Client: The target is an ECF sigma factor from an unclassified Caudoviricetes virus, possibly just one domain of it: MDRGLIKYFWDCGDSQIIEFAMIRARLNRREKEAVSLLLDECYTQEKAAEVMDISVRNVQKIWYSAADKLLSIPWVVAYAKELKNK

The starting binder is a nanobody, numbered sequentially along its chain: QVQLQESGGGLVQAGGSLRLSCAASGNIGSEDIMGWYRQAPGKERELVAGIDDIGAAFYADSVKGRFTISRDNAKNTVYLQMNSLKPEDTAVYYCAVASGYELFYPDRVDYWGQGTQVTVSS

Predicted starting complex, target first:
Amino acid sequence: MDRGLIKYFWDCGDSQIIEFAMIRARLNRREKEAVSLLLDECYTQEKAAEVMDISVRNVQKIWYSAADKLLSIPWVVAYAKELKNK
Amino acid sequence: QVQLQESGGGLVQAGGSLRLSCAASGNIGSEDIMGWYRQAPGKERELVAGIDDIGAAFYADSVKGRFTISRDNAKNTVYLQMNSLKPEDTAVYYCAVASGYELFYPDRVDYWGQGTQVTVSS
């Protein structure tokens, strides 16, 4: 699974679609925070780690978990691929 | 091919409750989301709520905390429990089925019901 697809999905600009995907993926509190900091605020992993008061390695693990959960949803992948190919 | 039949609409006083039902006659796929749109006079259809096959649900901000969507997979039926109704909720309510993200775009909805009128008097 190409985690880079999440960027295309997130850039769809529709907060309702993104929110629904997060609910379907069952992202936990830390995962929601990480995706918000990395994708909405465009922080580096280092900056996100400072904000979350955890290690950079833990930010990366949380990010990988969140991305993998979202990409496990077939319609998220389909939509991300549609957006990538525009 | 899917056909959708809504029921449960009517006239209710503000603060009251209604429960809408939408029965699907056909196979709903595992990627399909069932939901409700509404259209008030002079306005565009707006998405109210949706629910997928595993029970993940979303709501428009205007109805959060007042409306609850639920789904009975054995009956291929979706329900909208509408509590604390306001005159602003007056609209024709349409059941809708679409694949995943397409539910969020009215022109991509695969199937529509005929609509059921909800009128909330003050």

Consultant: Every structure and outcome here is computed rather than measured, with each effect drawn from comparing predicted interfaces.

Client: The first step mutates the binder with Ile33Val, Ala56Gly, Tyr105Gln and Arg108Pro. Does that weaken or strengthen its association with the target?

Consultant: It is predicted to weaken it greatly, leaving no reliable bound arrangement. In the starting design, Ile33 rests on target Phe20, Ala56 on Arg24 and Tyr105 on Ile17. Tyr105 also hydrogen-bonds to target Tyr79, and Arg108 forms a salt bridge with target Glu82. With all these disturbed together, no single mutation can be blamed. The start remains the current lead.

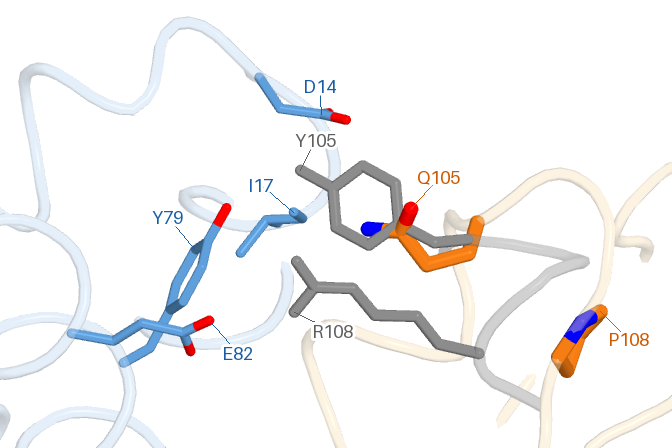
Tyr105Gln and Arg108Pro near target Ile17, Tyr79 and Glu82, with old side chains gray, new ones orange and target residues blue. Here and below, any dashes link polar atoms that lie close in one sampled model; the text goes by what most predictions agree on, which may be fewer bonds.

Client: Do Glu31Asp, Tyr59Phe, Gly100Glu and Tyr101His hurt binding?

Consultant: Yes, badly, in the prediction, and no dependable complex emerges. Binder Tyr101 lies against target Ile17, Trp75 and Tyr79, a surface that may suit the smaller, more polar histidine poorly. Gly100 grazes target Trp75, so glutamate could crowd it. The mutations at Glu31, on target Pro74, and Tyr59, which brushes Gln16, may also contribute.

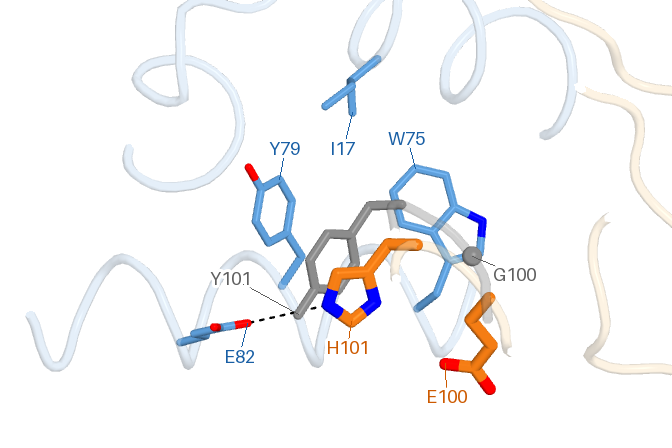
Tyr101His and Gly100Glu with target Ile17, Trp75, Tyr79 and Glu82.

Client: What is your best estimate for Tyr101Phe alone?

Consultant: It strengthens binding, by this estimate, and becomes the current lead. Removing the hydroxyl gives up a hydrogen bond to target Glu82, and the Ile17 contact drops away, but the ring stays against Trp75 and Tyr79. I infer that nonpolar packing matters more at this CDR3 position than the hydrogen bond, which has to compete with water.

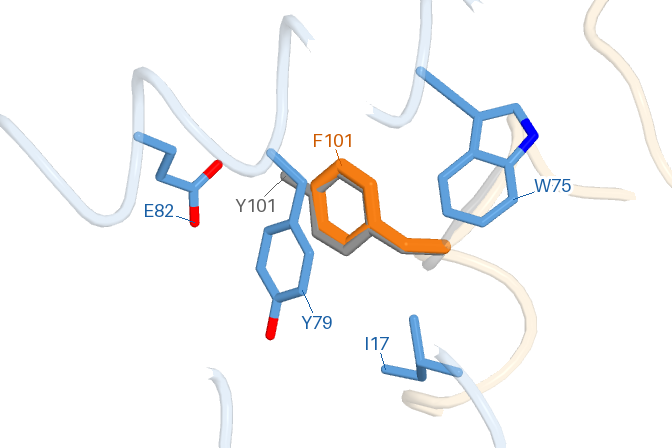
Tyr101Phe with target Ile17, Trp75, Tyr79 and Glu82.

Client: Relative to the current lead, is the Glu31Asp variant tighter or looser?

Consultant: Neither; predicted affinity is about the same. In CDR1, the shorter aspartate still touches target Pro74 but loses glutamate's hydrogen bond to the Trp75 backbone, which apparently adds little. The current lead keeps Glu31.

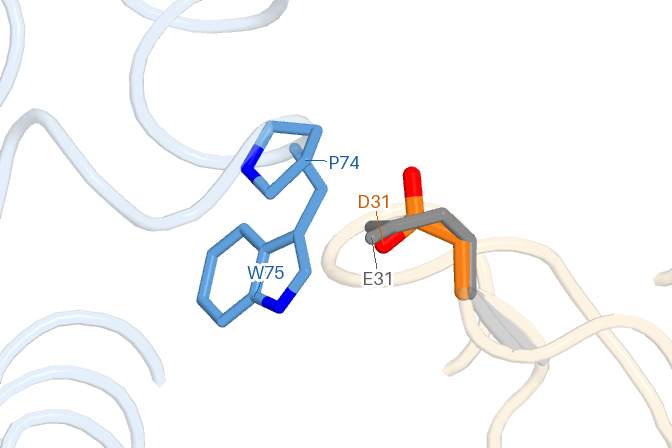
Glu31Asp beside target Pro74 and Trp75.

Client: After Ile54Phe, Phe58Leu, Ser99Pro and Leu103Phe, how well does it bind?

Consultant: Probably better than before, by the prediction, so all four are carried forward. In CDR2, Phe54 lies on target Arg24 as isoleucine did. Leu58 keeps the contact with target Phe20 and adds Gln16 and Glu19, perhaps fitting better than a rigid ring. Binder Ala56 also gains target Phe20, and Phe101 gains Glu82. Positions 99 and 103 make no lasting contact, though they could shape CDR3. The credit belongs to the group.

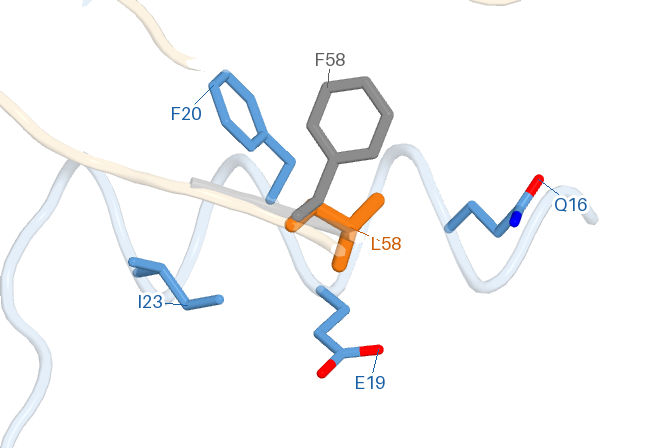
Phe58Leu with target Gln16, Glu19, Phe20 and Ile23.

Client: Do Phe54Ile, Leu58Phe, Pro99Ser and Phe101Tyr weaken or strengthen the association?

Consultant: They are predicted to weaken it. These reversions withdraw binder position 58 from target Gln16 and Glu19. Tyr101 regains its hydrogen bond to target Glu82, and binder Asp53 pairs with target Arg24, but the added polar contacts apparently do not compensate. The current lead stands.

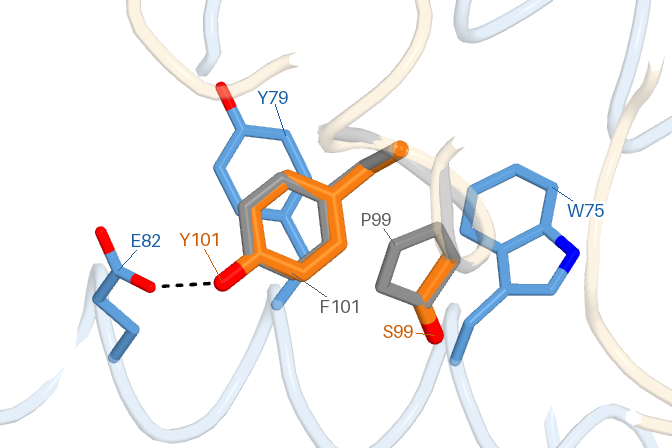
Phe101Tyr and Pro99Ser with target Trp75, Tyr79 and Glu82.

Client: Do Gly29Pro, Phe54Glu, Leu58Ile and Phe101Tyr hurt binding?

Consultant: Yes, predicted binding falls. Binder Glu54 makes a salt bridge with target Arg24 and Tyr101 bonds to Glu82, while Ile58 loses Gln16 and Pro29 has no stable contact. Pairing opposite charges looks attractive, but charged groups pay to shed water, which may offset the benefit. None of these is kept.

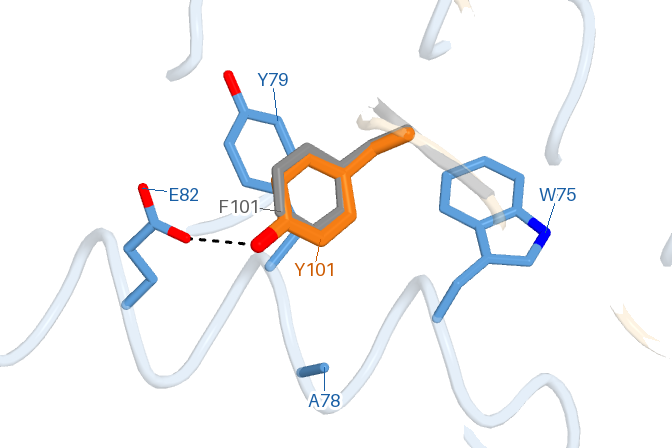
Phe101Tyr with target Trp75, Ala78, Tyr79 and Glu82.

Client: What is your estimate for Gly29Ser with Asp110Ser?

Consultant: They strengthen binding, by this estimate, and both join the current lead. Neither binder position, in CDR1 and CDR3 respectively, touches the target consistently before or after, so the contacts do not explain the gain.

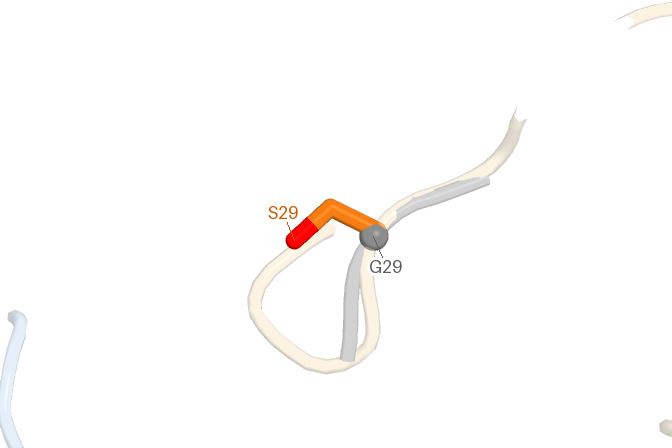
Gly29Ser, with no target residue close enough to be drawn.

Client: Is the Phe104His variant a tighter or looser binder?

Consultant: Much looser, as modelled. In CDR3, Phe104 sits against target Gln16, Ile17 and Phe20. Histidine retains only Ile17 and Phe20, and binder Asp52 and Ala56 also come away from Phe20. This single mutation suggests that a nonpolar ring here helps seat CDR2 as well. Phe104 stays.

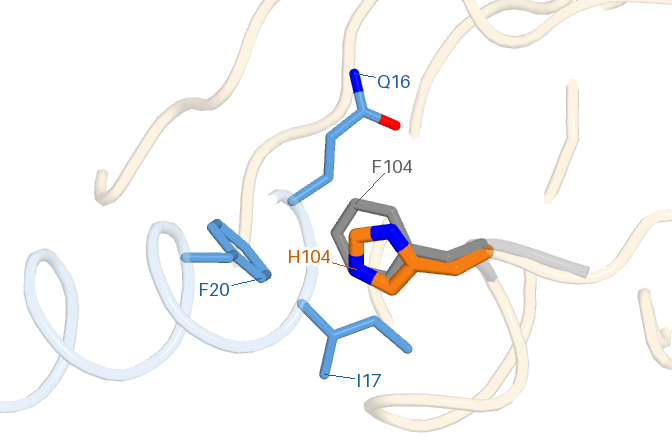
Phe104His with target Gln16, Ile17 and Phe20.

Client: How well does it bind after Ile33Val, Asp52Ile, Phe54Met and Tyr105Ser?

Consultant: Probably far less well, the prediction says. Binder Val33 and Ile52 still touch target Phe20, but Ile52 cannot make aspartate's salt bridge with Arg24. Met54 leaves Arg24 for a backbone hydrogen bond with target Arg26, and Ser105 lets go of Ile17 and Tyr79. Binder Glu31, Ala56 and Phe104 lose contacts too, so the cost may be spread widely.

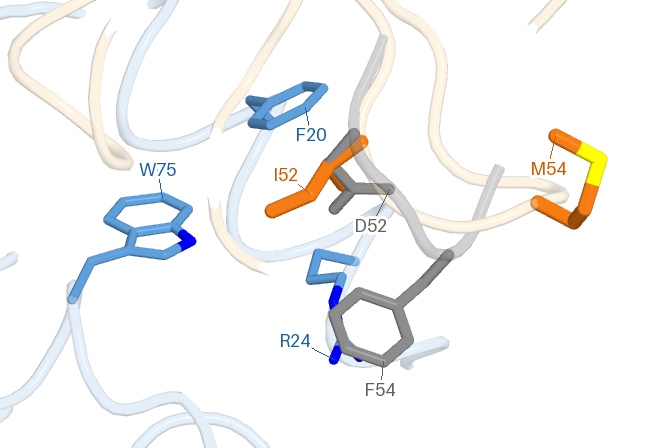
Asp52Ile and Phe54Met with target Phe20, Arg24 and Trp75.

Client: Do Gly100Ser and Arg108Tyr weaken or strengthen the association?

Consultant: They are expected to weaken it sharply, with no trustworthy placement on the target. Tyrosine cannot replace Arg108's salt bridge to target Glu82, and serine adds a side chain where Gly100 skims target Trp75. Either could be responsible, and neither is kept.

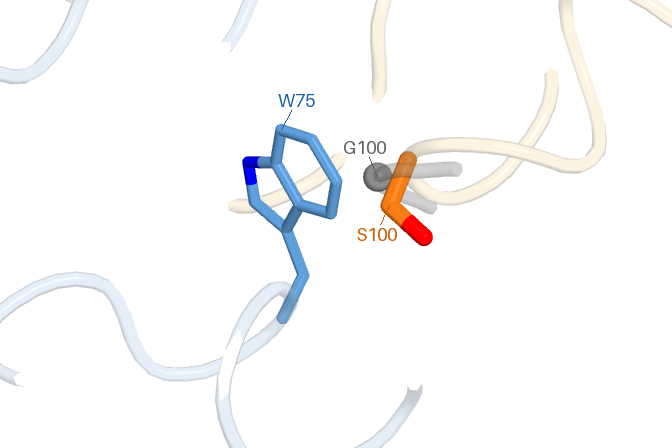
Gly100Ser beside target Trp75.

Client: Do Phe54Glu, Leu58Ile, Phe101Tyr and Phe103Leu hurt binding?

Consultant: Yes, they are predicted to. Binder Glu54 now pairs with target Arg26, Tyr101 bonds to Glu82, and Leu103 stays clear of the target. Meanwhile Ile58 misses target Gln16 and Ala56 loses Phe20. Again, new polar contacts do not seem to repay lost packing.

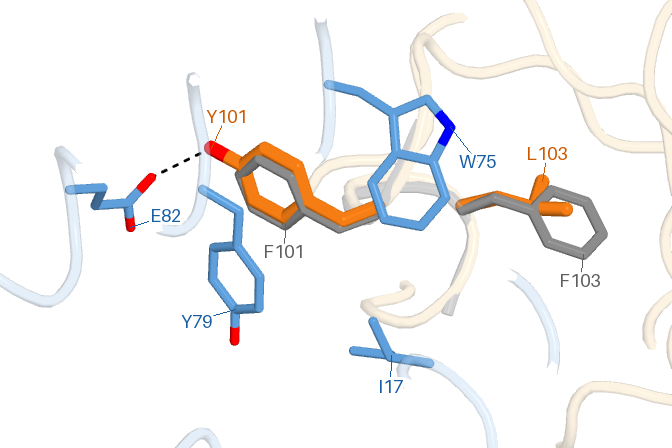
Phe101Tyr and Phe103Leu with target Ile17, Trp75, Tyr79 and Glu82.

Client: What would you estimate for Phe54Leu, Leu58Ile, Phe101Tyr and Glu102Leu?

Consultant: They weaken binding, by this estimate. Binder Leu54 still rests on target Arg24, Asp53 gains a salt bridge there, and Tyr101 adds Ala78 and the Glu82 hydrogen bond. Position 102 has no regular partner, and Ile58 again misses target Gln16. Leu58Ile and Phe101Tyr recur in weaker variants, but only the preference at 101 has been isolated. The current lead is unchanged.

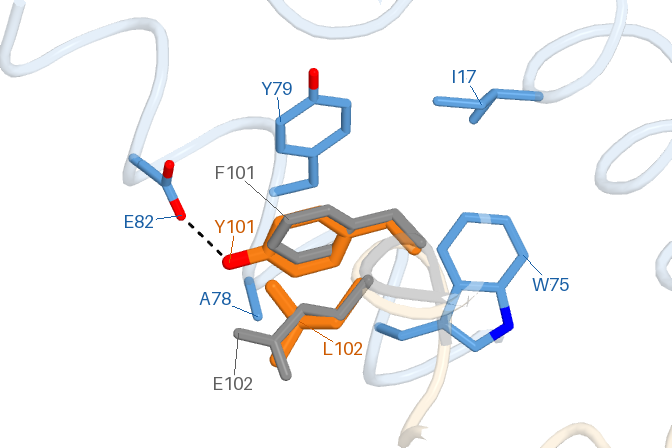
Phe101Tyr and Glu102Leu with target Ile17, Trp75, Ala78, Tyr79 and Glu82.

Client: Is the Gly100Phe variant tighter or looser than the current lead?

Consultant: Far looser in the prediction, with no credible bound structure. Binder Gly100 only just meets target Trp75, yet changing it alone is enough to do this. Variants carrying glutamate or serine there fared similarly, so I infer that there is little room, or that the loop needs a backbone shape that glycine allows.

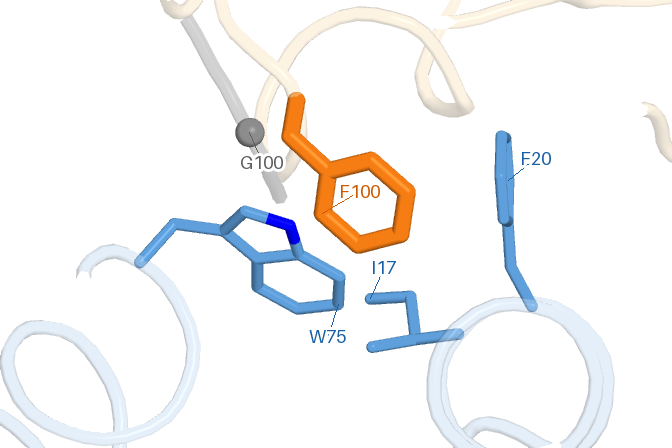
Gly100Phe with target Ile17, Phe20 and Trp75.

Client: After Phe101Val and Tyr105Asp, how well does it bind?

Consultant: Probably much less well, as computed. Binder Val101 touches target Ile17, Trp75 and Tyr79, but offers less surface than a ring. Asp105 gives up Ile17 and Tyr79, and a charge is a poor match for those largely nonpolar side chains. Binder Glu31 also leaves target Pro74. The two mutations cannot be separated, and both are dropped.

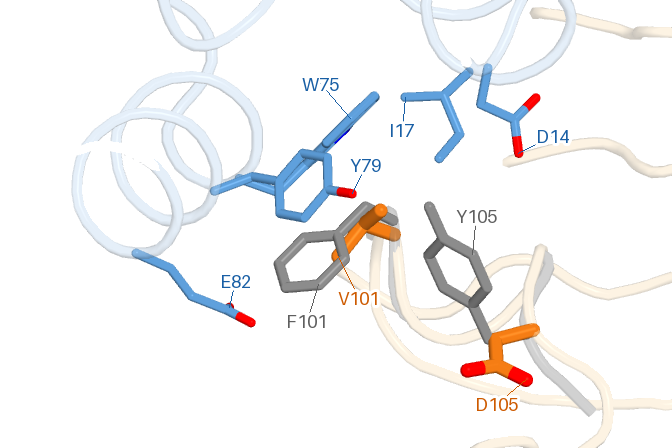
Phe101Val and Tyr105Asp with target Asp14, Ile17, Trp75, Tyr79 and Glu82.

Client: Do Phe104Trp and Tyr105Gly weaken or strengthen the association?

Consultant: They weaken it greatly, by prediction. Binder Trp104 keeps target Gln16, Ile17 and Phe20, and Leu58 gains Ile23, but Gly105 has no side chain to reach Ile17 or Tyr79. That vacancy is a plausible cause, although tryptophan's bulk may matter too.

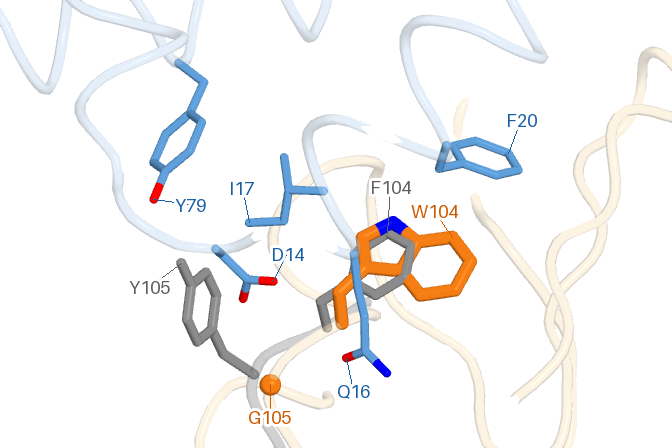
Phe104Trp and Tyr105Gly with target Gln16, Ile17, Phe20 and Tyr79.

Client: Do Asp52Asn, Phe54Leu, Phe101Tyr and Phe104Ser hurt binding?

Consultant: Yes, severely in the model, which cannot place the binder with confidence. Asn52 lacks the charge that pairs with target Arg24, and Ser104 removes the ring from target Ile17 and Phe20. The latter echoes the histidine result, but the other mutations may share the blame. The current lead holds.

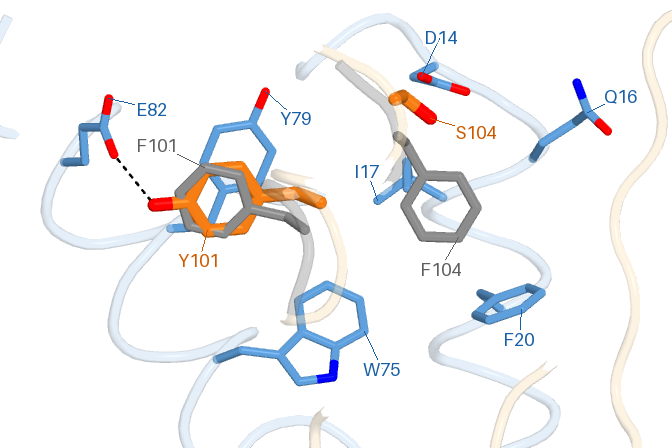
Phe101Tyr and Phe104Ser with target Ile17, Phe20, Trp75 and Tyr79.

Client: What is your best estimate for Tyr105Ile?

Consultant: It strengthens binding, by this estimate, and becomes the current lead. Binder Ile105 keeps the contact with target Ile17 while giving up both the packing and the hydrogen bond with Tyr79. Serine, aspartate and glycine all lost Ile17 in much weaker variants, so nonpolar contact with Ile17 seems to be the useful part of this position.

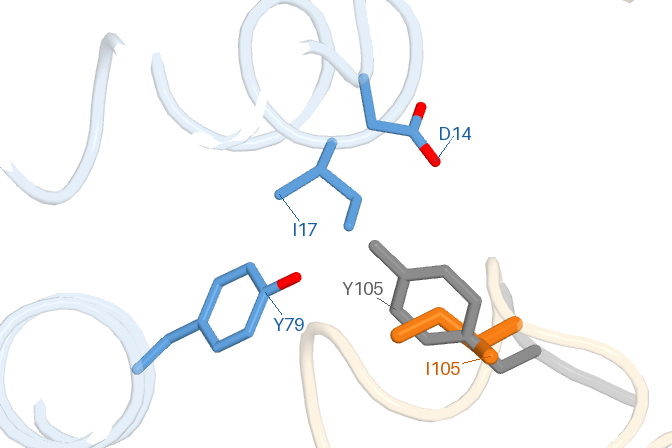
Tyr105Ile with target Asp14, Ile17 and Tyr79.

Client: Is a variant with Gly100Lys, Phe101Met, Phe104Ile and Ile105Leu tighter or looser?

Consultant: It is predicted to be far looser, without a convincing complex. It removes the binder's rings from target Trp75, Tyr79 and Phe20, reshapes the contact with Ile17, and puts a long, charged side chain at position 100. Any of these could matter, so it says little about leucine at 105 alone.

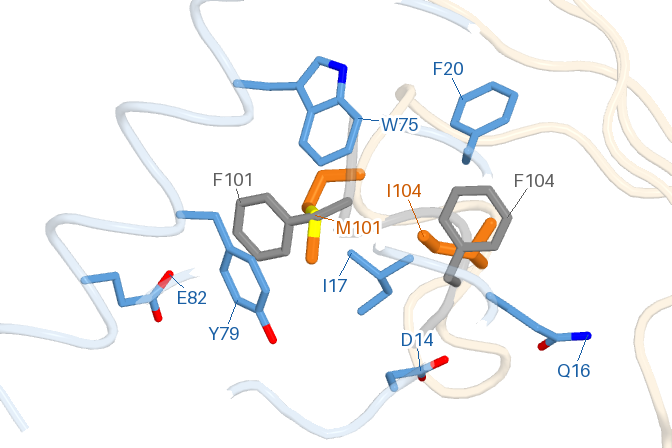
Phe101Met and Phe104Ile with target Ile17, Phe20, Trp75 and Tyr79.

Client: Which design is best overall?

Consultant: The one from the Tyr105Ile step, which has a confidently modelled interface and is predicted to bind far better than the start. It carries Gly29Ser, Ile54Phe, Phe58Leu, Ser99Pro, Tyr101Phe, Leu103Phe, Tyr105Ile and Asp110Ser.

Its sequence is: QVQLQESGGGLVQAGGSLRLSCAASGNISSEDIMGWYRQAPGKERELVAGIDDFGAALYADSVKGRFTISRDNAKNTVYLQMNSLKPEDTAVYYCAVAPGFEFFIPDRVSYWGQGTQVTVSS

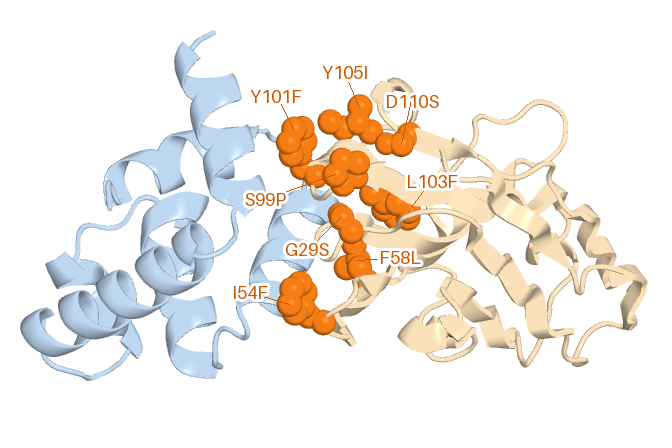
The whole final complex, with the target pale blue, the binder pale orange and side chains that differ from the start as orange spheres.

Client: So what does this target want from a binder?

Consultant: The predictions favor nonpolar side chains from CDR3 against the target's helical residues Ile17, Phe20, Trp75 and Tyr79. The clearest evidence is for Phe101 on Trp75 and Tyr79, Phe104 on Ile17 and Phe20, Ile105 on Ile17, and glycine at 100. Binder Ile33, Ala56 and Leu58 also surround target Phe20, and Phe54 rests on Arg24, though none was changed alone.

Salt bridges accompany that packing: binder Glu31 and Asp52 with target Arg24, Lys64 with Glu19, and Arg108 with Glu82. Their individual worth is untested, but every variant that replaced Asp52 or Arg108 was predicted to be much weaker.

The predictions argue against adding a side chain at binder position 100, putting small or polar residues at 104 or 105, and giving up nonpolar fit for an extra hydrogen bond or salt bridge.